# Fitting a minibinder to the UPF0102 protein COU86_00570

The surface covered by the binder combines the face of a helix, the edge of a strand and the loops around them, with hydrophobic side chains set among many basic ones. It belongs to the UPF0102 protein COU86_00570 from Candidatus Roizmanbacteria, shown here as a sequence that may be just one domain.

Target: MGKNNLVTGKIGENLSASYLIDHGFEIINRNFYSRWGEIDLIAKKDNKVYFFEVKTRIGTDKGQPYEAVNYYKLIGLKRAINYYLLKNKLNDCKLSLEIISVELNSDKSLKKLKIYQGPEMR

Starting binder, 65 residues: MNLYFSYEGQMEALDTMERALKHDDSPKAIKAKRLIKKAKKVLREKGPNAQEYIDLALQVYDTLQ

Here is the predicted structure of the unmutated complex.
Amino acid sequence: MGKNNLVTGKIGENLSASYLIDHGFEIINRNFYSRWGEIDLIAKKDNKVYFFEVKTRIGTDKGQPYEAVNYYKLIGLKRAINYYLLKNKLNDCKLSLEIISVELNSDKSLKKLKIYQGPEMR
Amino acid sequence: MNLYFSYEGQMEALDTMERALKHDDSPKAIKAKRLIKKAKKVLREKGPNAQEYIDLALQVYDTLQ
């Protein structure tokens, strides 16, 4: 999409990372790329590994409701997550897939940030 | 949500890597597929040194990415 979507996405990811740090998470990777897709943020807290997808919206587009992760995106995410865990020797760990919804004002300041449990991966 | 990465996750990751190379017949891809198959076998049979085979498979696989 256009340049504004890339900038908006980066702002949302930065805000999300800051939010996670402020809430006791340790960011262990950002923008992990694989052939099955990208994982936006990877963090640890209380001996659990969290995988976050960040969805960012600007209010000038009249704010779209949160949309569920589609089936094919979920397949890609699951594959990327398992590959990441294998590659980093994170065996026998608890994990969670979660979605961070970031809503920005038209001046790109933070309006609202909310974290949702992601779909089941099993 | 308390998902857990375990044997099943390791096997699925190795399967996914193997399928990703299905149509790649380069010498490195052939080597990677062979190492992945070995890692899966050793892991499935709870054989010694499973992690070493996983590491070798990843090492070659990553050169193809």

All structures and outcomes here come from a structural model, so they are plausible predictions that no experiment has checked.

The binder's short strand pairs with the target's backbone from Asp92 to Leu95, while its first and third helices lie against target Trp36, Tyr83 and Leu86. Edits always refer to binder residues, and each mutant is built on the running best and compared with it.

## The strand and its neighboring helices

What happens with p.Tyr4Met + p.Thr16Ser? The mutant comes out ahead in the prediction and becomes the running best. On the strand, Met4 still lies against target Asp92, Cys93 and Lys94, but lacks tyrosine's hydrogen bond to the Asp92 backbone. In the first helix, Ser16 touches target Trp36 and Arg79, as threonine does. These contacts offer no clear reason for the gain.

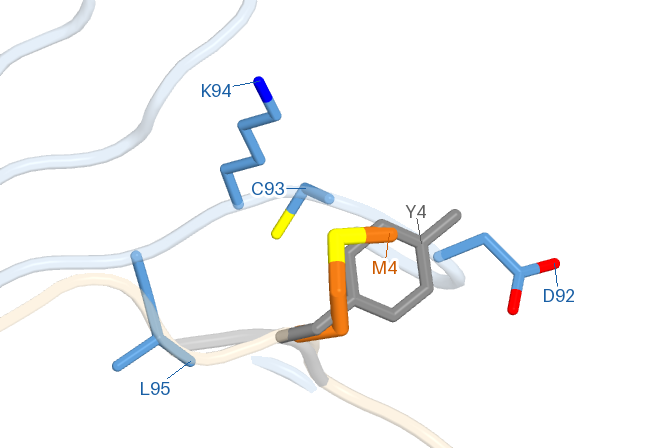
The site of p.Tyr4Met beside target Asp92, Cys93 and Lys94, with the old side chain gray, the new one orange and target residues blue. The close-ups each come from a single predicted structure, whose polar contacts are dashed; the description keeps to bonds found in a majority of the models.

How does p.Glu8Phe + p.Asp62Glu + p.Gln65Leu fare? The calculation disfavors it. Position 8 has no stable contact either way, and Glu62, in the third helix, preserves the hydrogen bond to target Tyr83 and salt bridge with Lys87. Leu65 only grazes Tyr83 and cannot make glutamine's hydrogen bond to target Arg35. Binder Ser6 gains contact with target Asn91, but binder Asn2 and Leu3 lose their hydrogen bonds to target Lys48 and Leu95. The lost bonds may explain the decline.

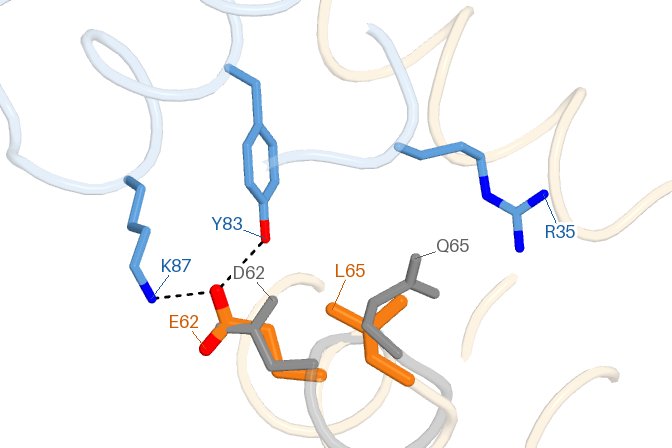
The edits p.Asp62Glu + p.Gln65Leu with target Arg35, Tyr83 and Lys87.

What about p.Phe5His + p.Glu12Met? The prediction is about level, and the running best stays. Phe5 rests on target Asn82, Leu85 and Leu86 and pairs with the backbone of Asp92 and Cys93, whereas the more polar His5 holds no lasting contact. In the first helix, Met12 trades a salt bridge with target Arg79 for packing against Lys78. That packing might offset the losses, but the contacts do not really explain the tie.

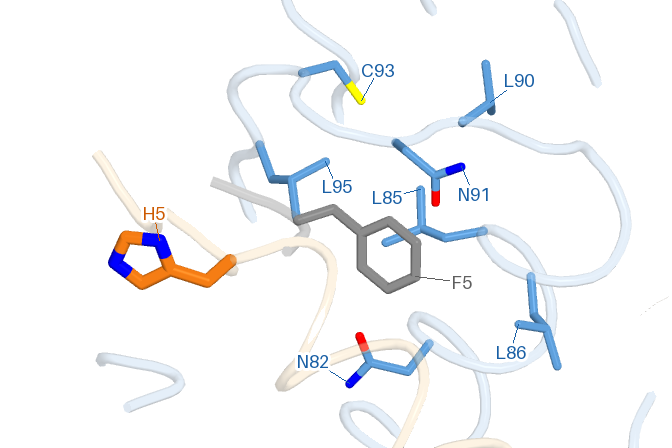
The edit p.Phe5His near target Asn82, Leu85, Leu86 and Leu95.

Where does p.Met4Arg + p.Glu12Tyr lead? It is computed to be favorable, and both edits are carried forward. Arg4 restores a hydrogen bond to the backbone of target Asp92, although its positive charge lies close to Lys94. Tyr12 replaces the salt bridge with packing across target Lys78, Arg79 and Asn82. An aromatic ring can lie along the long stems of basic side chains, so either edit could be helping.

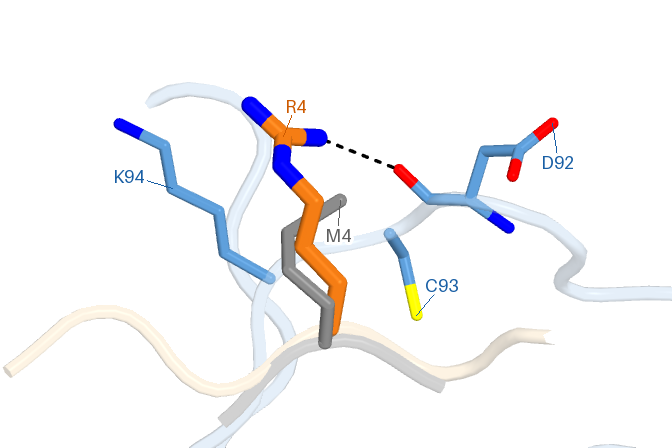
The edit p.Met4Arg beside target Asp92, Cys93 and Lys94.

And p.Leu3Tyr + p.Ala20Tyr? This mutant comes out far behind in the prediction. Tyr3 retains the backbone pairing with target Leu95 and the packing on Leu95 and Met121, and adds a hydrogen bond to Asn82. Tyr20, in the first helix, still touches target Arg35 and hydrogen-bonds to it. The contacts look richer and leave the large loss unexplained.

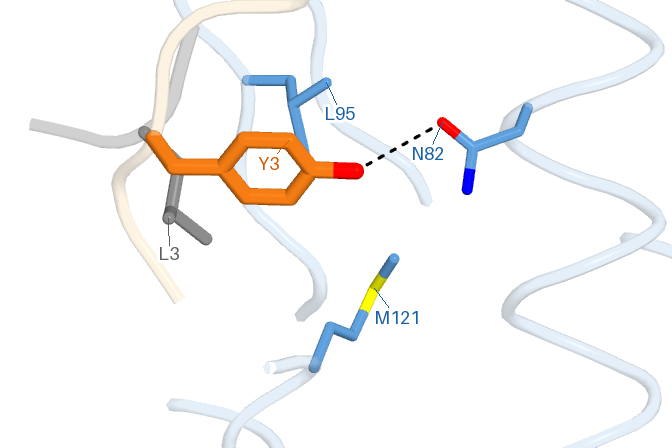
The edit p.Leu3Tyr with target Asn82, Leu95 and Met121.

## The target helix and the strand beside it

What follows from p.Tyr12Trp + p.Asp62Trp? It is strongly disfavored by the calculation, which finds no reliable binding arrangement. Tryptophan at 62 cannot replace aspartate's salt bridge with target Lys87, and at 12 it may be too bulky to lie where tyrosine does. Either could be responsible.

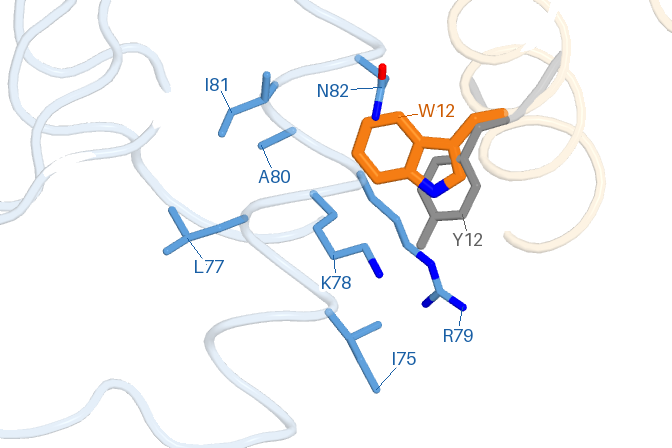
The edit p.Tyr12Trp, laid onto the earlier design's pose, near target Lys78, Arg79 and Asn82.

How does p.Ala13Tyr + p.Ser16Phe + p.Leu58Ile compare? It falls far behind in the prediction, with the binder's placement uncertain. In the running best, little Ala13 sits against target Asn82 and Leu86, and Ser16 against Trp36 and Arg79, so large rings may crowd both sites. Isoleucine also reshapes the side chain that meets target Tyr83 and Leu86.

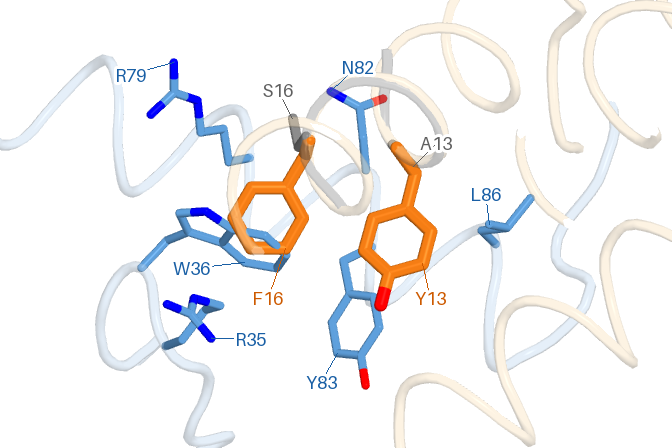
The edits p.Ala13Tyr + p.Ser16Phe, laid onto the earlier design's pose, near target Trp36, Arg79, Asn82 and Leu86.

What comes of p.Leu3Phe + p.Tyr12Glu + p.Ala13His? The combination is computed to be very unfavorable, and no dependable complex emerges. It enlarges the residue at target Leu95, removes the ring covering Lys78 and Arg79, and adds bulk facing Asn82 and Leu86. Alone, this result cannot separate those effects.

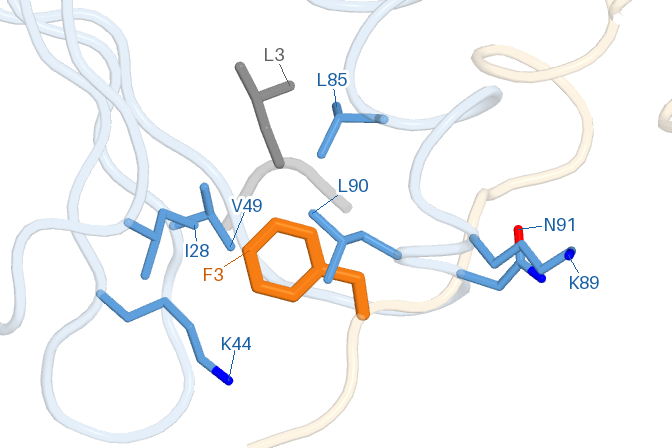
The edit p.Leu3Phe, laid onto the earlier design's pose, with target residues including Leu85, Lys89 and Leu90.

And p.Leu3Phe + p.Tyr12Glu, with Ala13 left in place? The calculation disfavors this too, though less severely. Phe3 keeps its pairing with target Leu95 and extends its packing to Glu120 and Arg122, while Glu12 only brushes Arg79 and Asn82. Losing tyrosine's broad contact may be the cost. Since the previous mutant differs only by His13, that edit accounts for its further drop, probably through crowding.

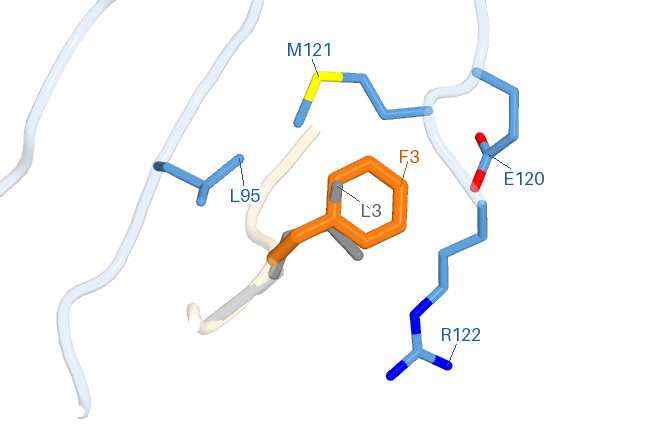
The edit p.Leu3Phe with target Leu95, Glu120, Met121 and Arg122.

What is the effect of p.Gly9Asp + p.Asp55Lys? The prediction puts it far behind and cannot place the binder with confidence. Gly9 just skims target Asn82 and may leave little room for a side chain. Asp55, in the third helix, forms a salt bridge with target Lys89, and lysine would turn that attraction into repulsion.

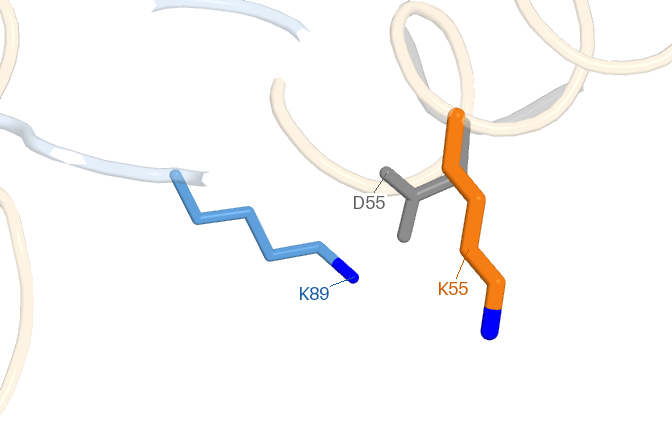
The edit p.Asp55Lys, laid onto the earlier design's pose, with target Lys89.

## Around target Tyr83 and Leu86

What happens with p.Gln10Leu + p.Leu58Ile? It is heavily disfavored by the calculation, and the docking becomes uncertain. Gln10 both touches target Leu86 and hydrogen-bonds to Asn91, a bond leucine's side chain cannot make. Isoleucine branches nearer the backbone than leucine and may fit less well against target Tyr83 and Leu86.

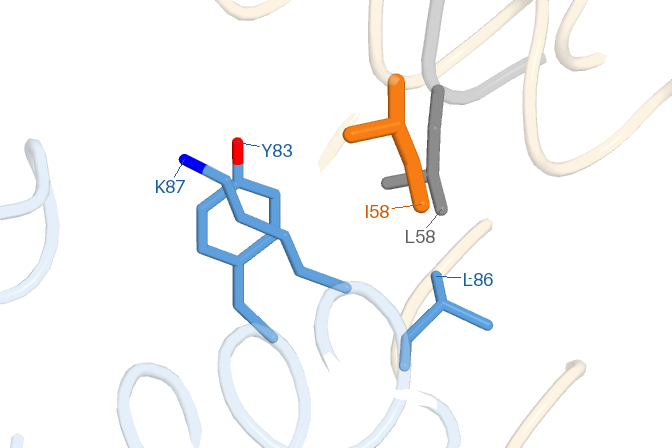
The edit p.Leu58Ile with target Tyr83, Leu86 and Lys87.

How about p.Leu58Phe + p.Gln65Asn? This is computed to be strongly unfavorable, again without a trustworthy arrangement. Phenylalanine may overfill the space beside target Tyr83 and Leu86, and the shorter Asn65 may fall short of Arg35, glutamine's hydrogen-bond partner. Leu58 thus seems sensitive to shape, although none of these mutants changes it alone.

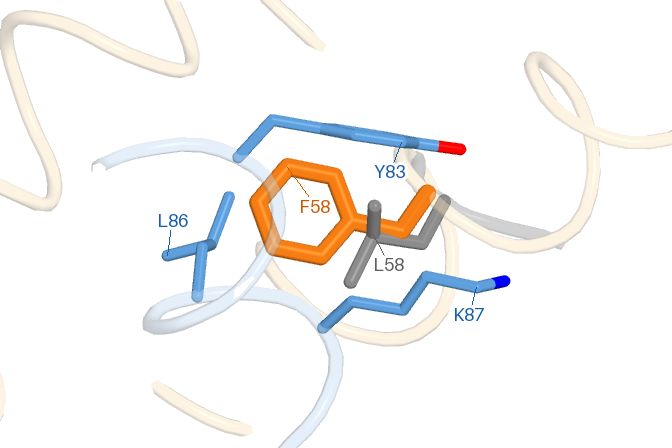
The edit p.Leu58Phe, laid onto the earlier design's pose, near target Tyr83, Leu86 and Lys87.

Where does p.Ala13Lys + p.Leu14Val land? It lands far behind in the prediction, with no settled position on the target. Both original residues touch target Leu86. Lysine puts length and charge into alanine's small space, while valine shortens leucine's reach. As with tyrosine and histidine, the result suggests that position 13 has little spare room.

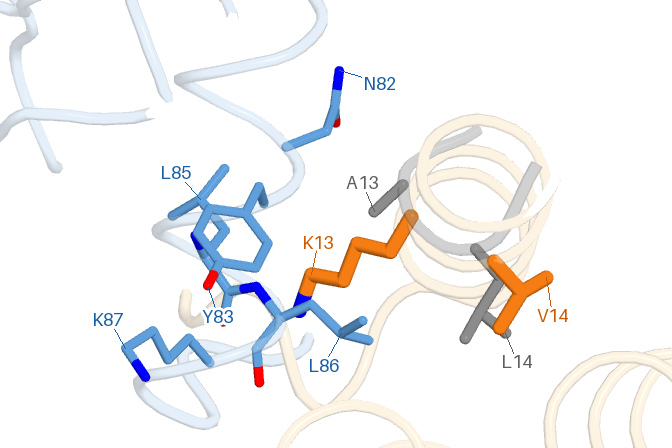
The edits p.Ala13Lys + p.Leu14Val, laid onto the earlier design's pose, near target Asn82, Tyr83 and Leu86.

## The rim and the binder's outer surface

What does p.Ser16Ala + p.Ala20Glu do? The calculation disfavors it. Ala16 preserves the contacts with target Trp36 and Arg79. Glu20 might seem a natural partner for target Arg35, yet it forms no salt bridge and only grazes the residue that alanine rests against. Binder Met17 and Leu64 gain contacts with target Trp36 and Arg35, respectively, but these evidently do not compensate.

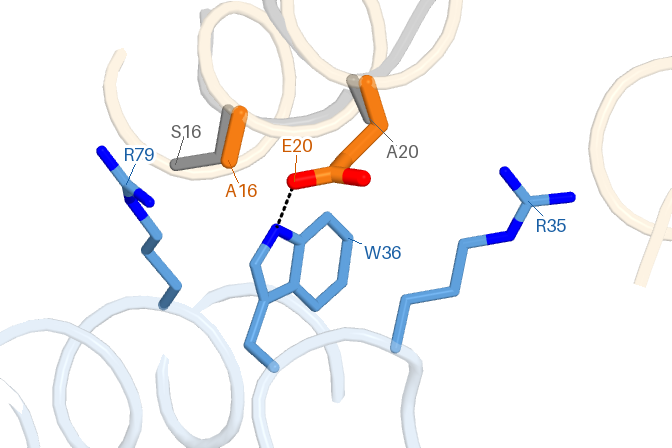
The edits p.Ser16Ala + p.Ala20Glu with target Arg35, Trp36 and Arg79.

What about p.Phe5Trp + p.Arg19Val + p.Gln51Trp? It is computed to be very unfavorable. Val19 removes a positive charge near target Arg79, and Trp51 packs on target Leu86, Lys89 and Asn91, where glutamine has little contact. Trp5 still covers target Leu85 and Leu86 and hydrogen-bonds to Asn82, but loses the backbone pairing with Asp92 and Cys93. The hydrogen bonds from binder Leu3 to target Leu95 and from binder Gln10 to target Asn91 also vanish. The added bulk may be prying the strand away.

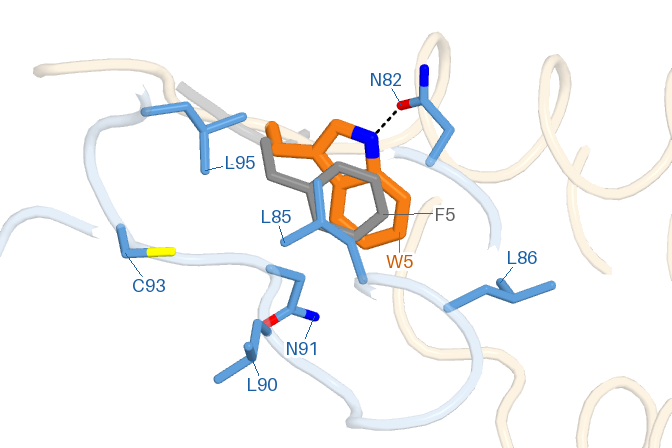
The edit p.Phe5Trp near target Asn82, Leu85, Leu86 and Leu95.

How does p.Leu3Glu + p.Arg19Glu + p.Arg44Lys fare? It is favored by the calculation and becomes the running best. Glu3 maintains leucine's backbone pairing with target Leu95 and its packing on Leu95 and Met121. Glu19 makes no stable contact but removes the like charge near target Arg79, and position 44, in the second helix, stays clear of the target. Reduced repulsion from a basic surface is a plausible reason, though no edit is isolated.

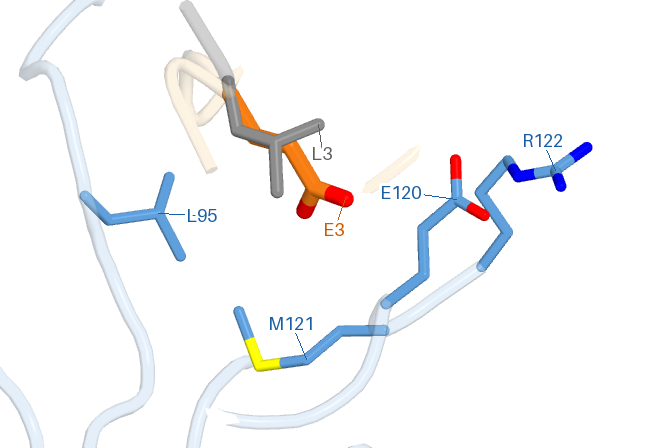
The edit p.Leu3Glu with target Leu95, Glu120, Met121 and Arg122.

What follows from p.Asp25Asn + p.Ala29Gly? The prediction is essentially unchanged, and neither edit is kept. Position 25 lies in a loop and 29 in the second helix, and neither engages the target before or after.

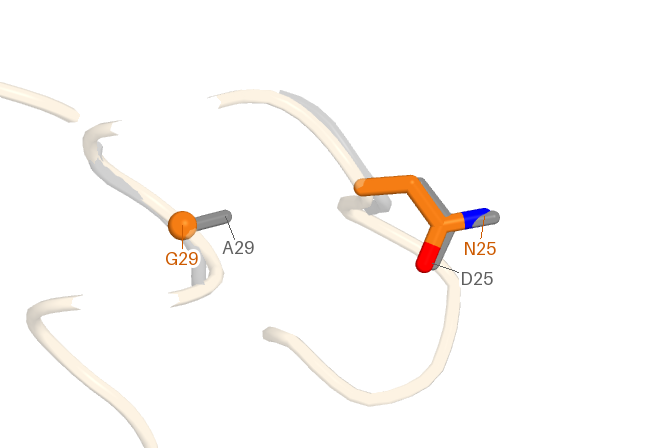
The edits p.Asp25Asn + p.Ala29Gly, with no target residue close enough to draw.

And p.Asp25Asn + p.Lys31Glu? This is computed to be roughly neutral, so the running best stands. Even with a charge reversal in the second helix, both positions remain without lasting target contact, which probably explains the indifference.

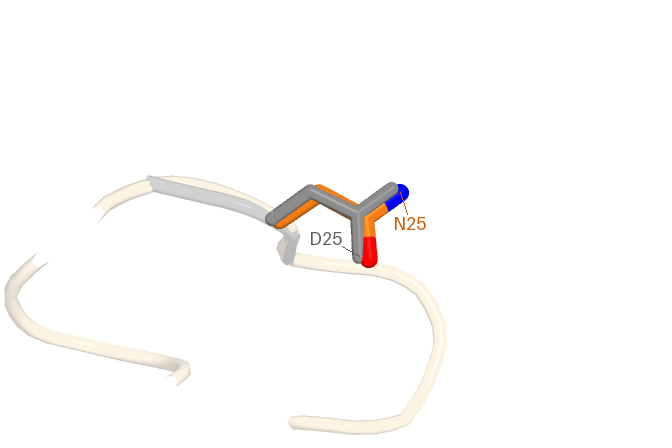
The edit p.Asp25Asn, with no target residue close enough to draw.

## What the target wants

The best design overall carries p.Leu3Glu + p.Tyr4Arg + p.Glu12Tyr + p.Thr16Ser + p.Arg19Glu + p.Arg44Lys. It comes out far ahead of the start in the prediction, with a confidently modelled interface.

Final binder: MNERFSYEGQMYALDSMEEALKHDDSPKAIKAKRLIKKAKKVLKEKGPNAQEYIDLALQVYDTLQ

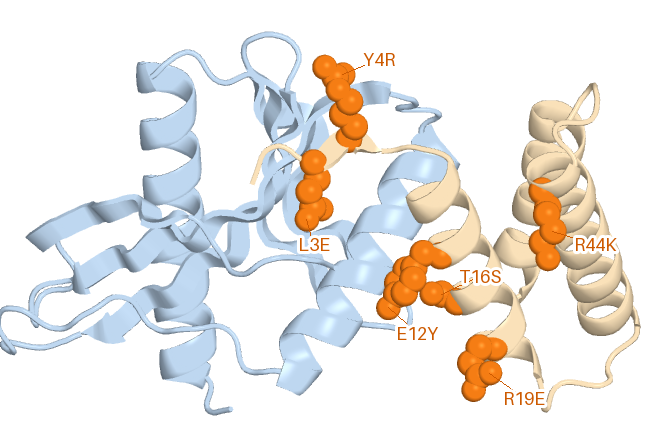
The whole final complex, with the target pale blue, the binder pale orange and side chains that differ from the start as orange spheres.

The predictions favor a binder strand whose positions 3 and 5 pair with the target backbone at Asp92, Cys93 and Leu95. Glutamate serves at 3, arginine at 4 and phenylalanine at 5, although one mutant with His5 holds level.

On the binder's helices, they favor Tyr12 across target Lys78 and Arg79, and small residues at 9, 13, 16 and 20. Leu14, Met17, Ile54, Leu58 and Tyr61 provide hydrophobic cover for target Tyr83 and Leu86. Gln10 supplies a hydrogen bond to target Asn91, Asp55 and Asp62 pair with target Lys89 and Lys87, and an acid at 19 avoids repelling target Arg79.

The changes to avoid, mostly inferred from combined edits, are added bulk at the small positions, especially 13, reshaping Leu58, losing the acids that face the lysines, and large rings that add contacts while loosening the strand.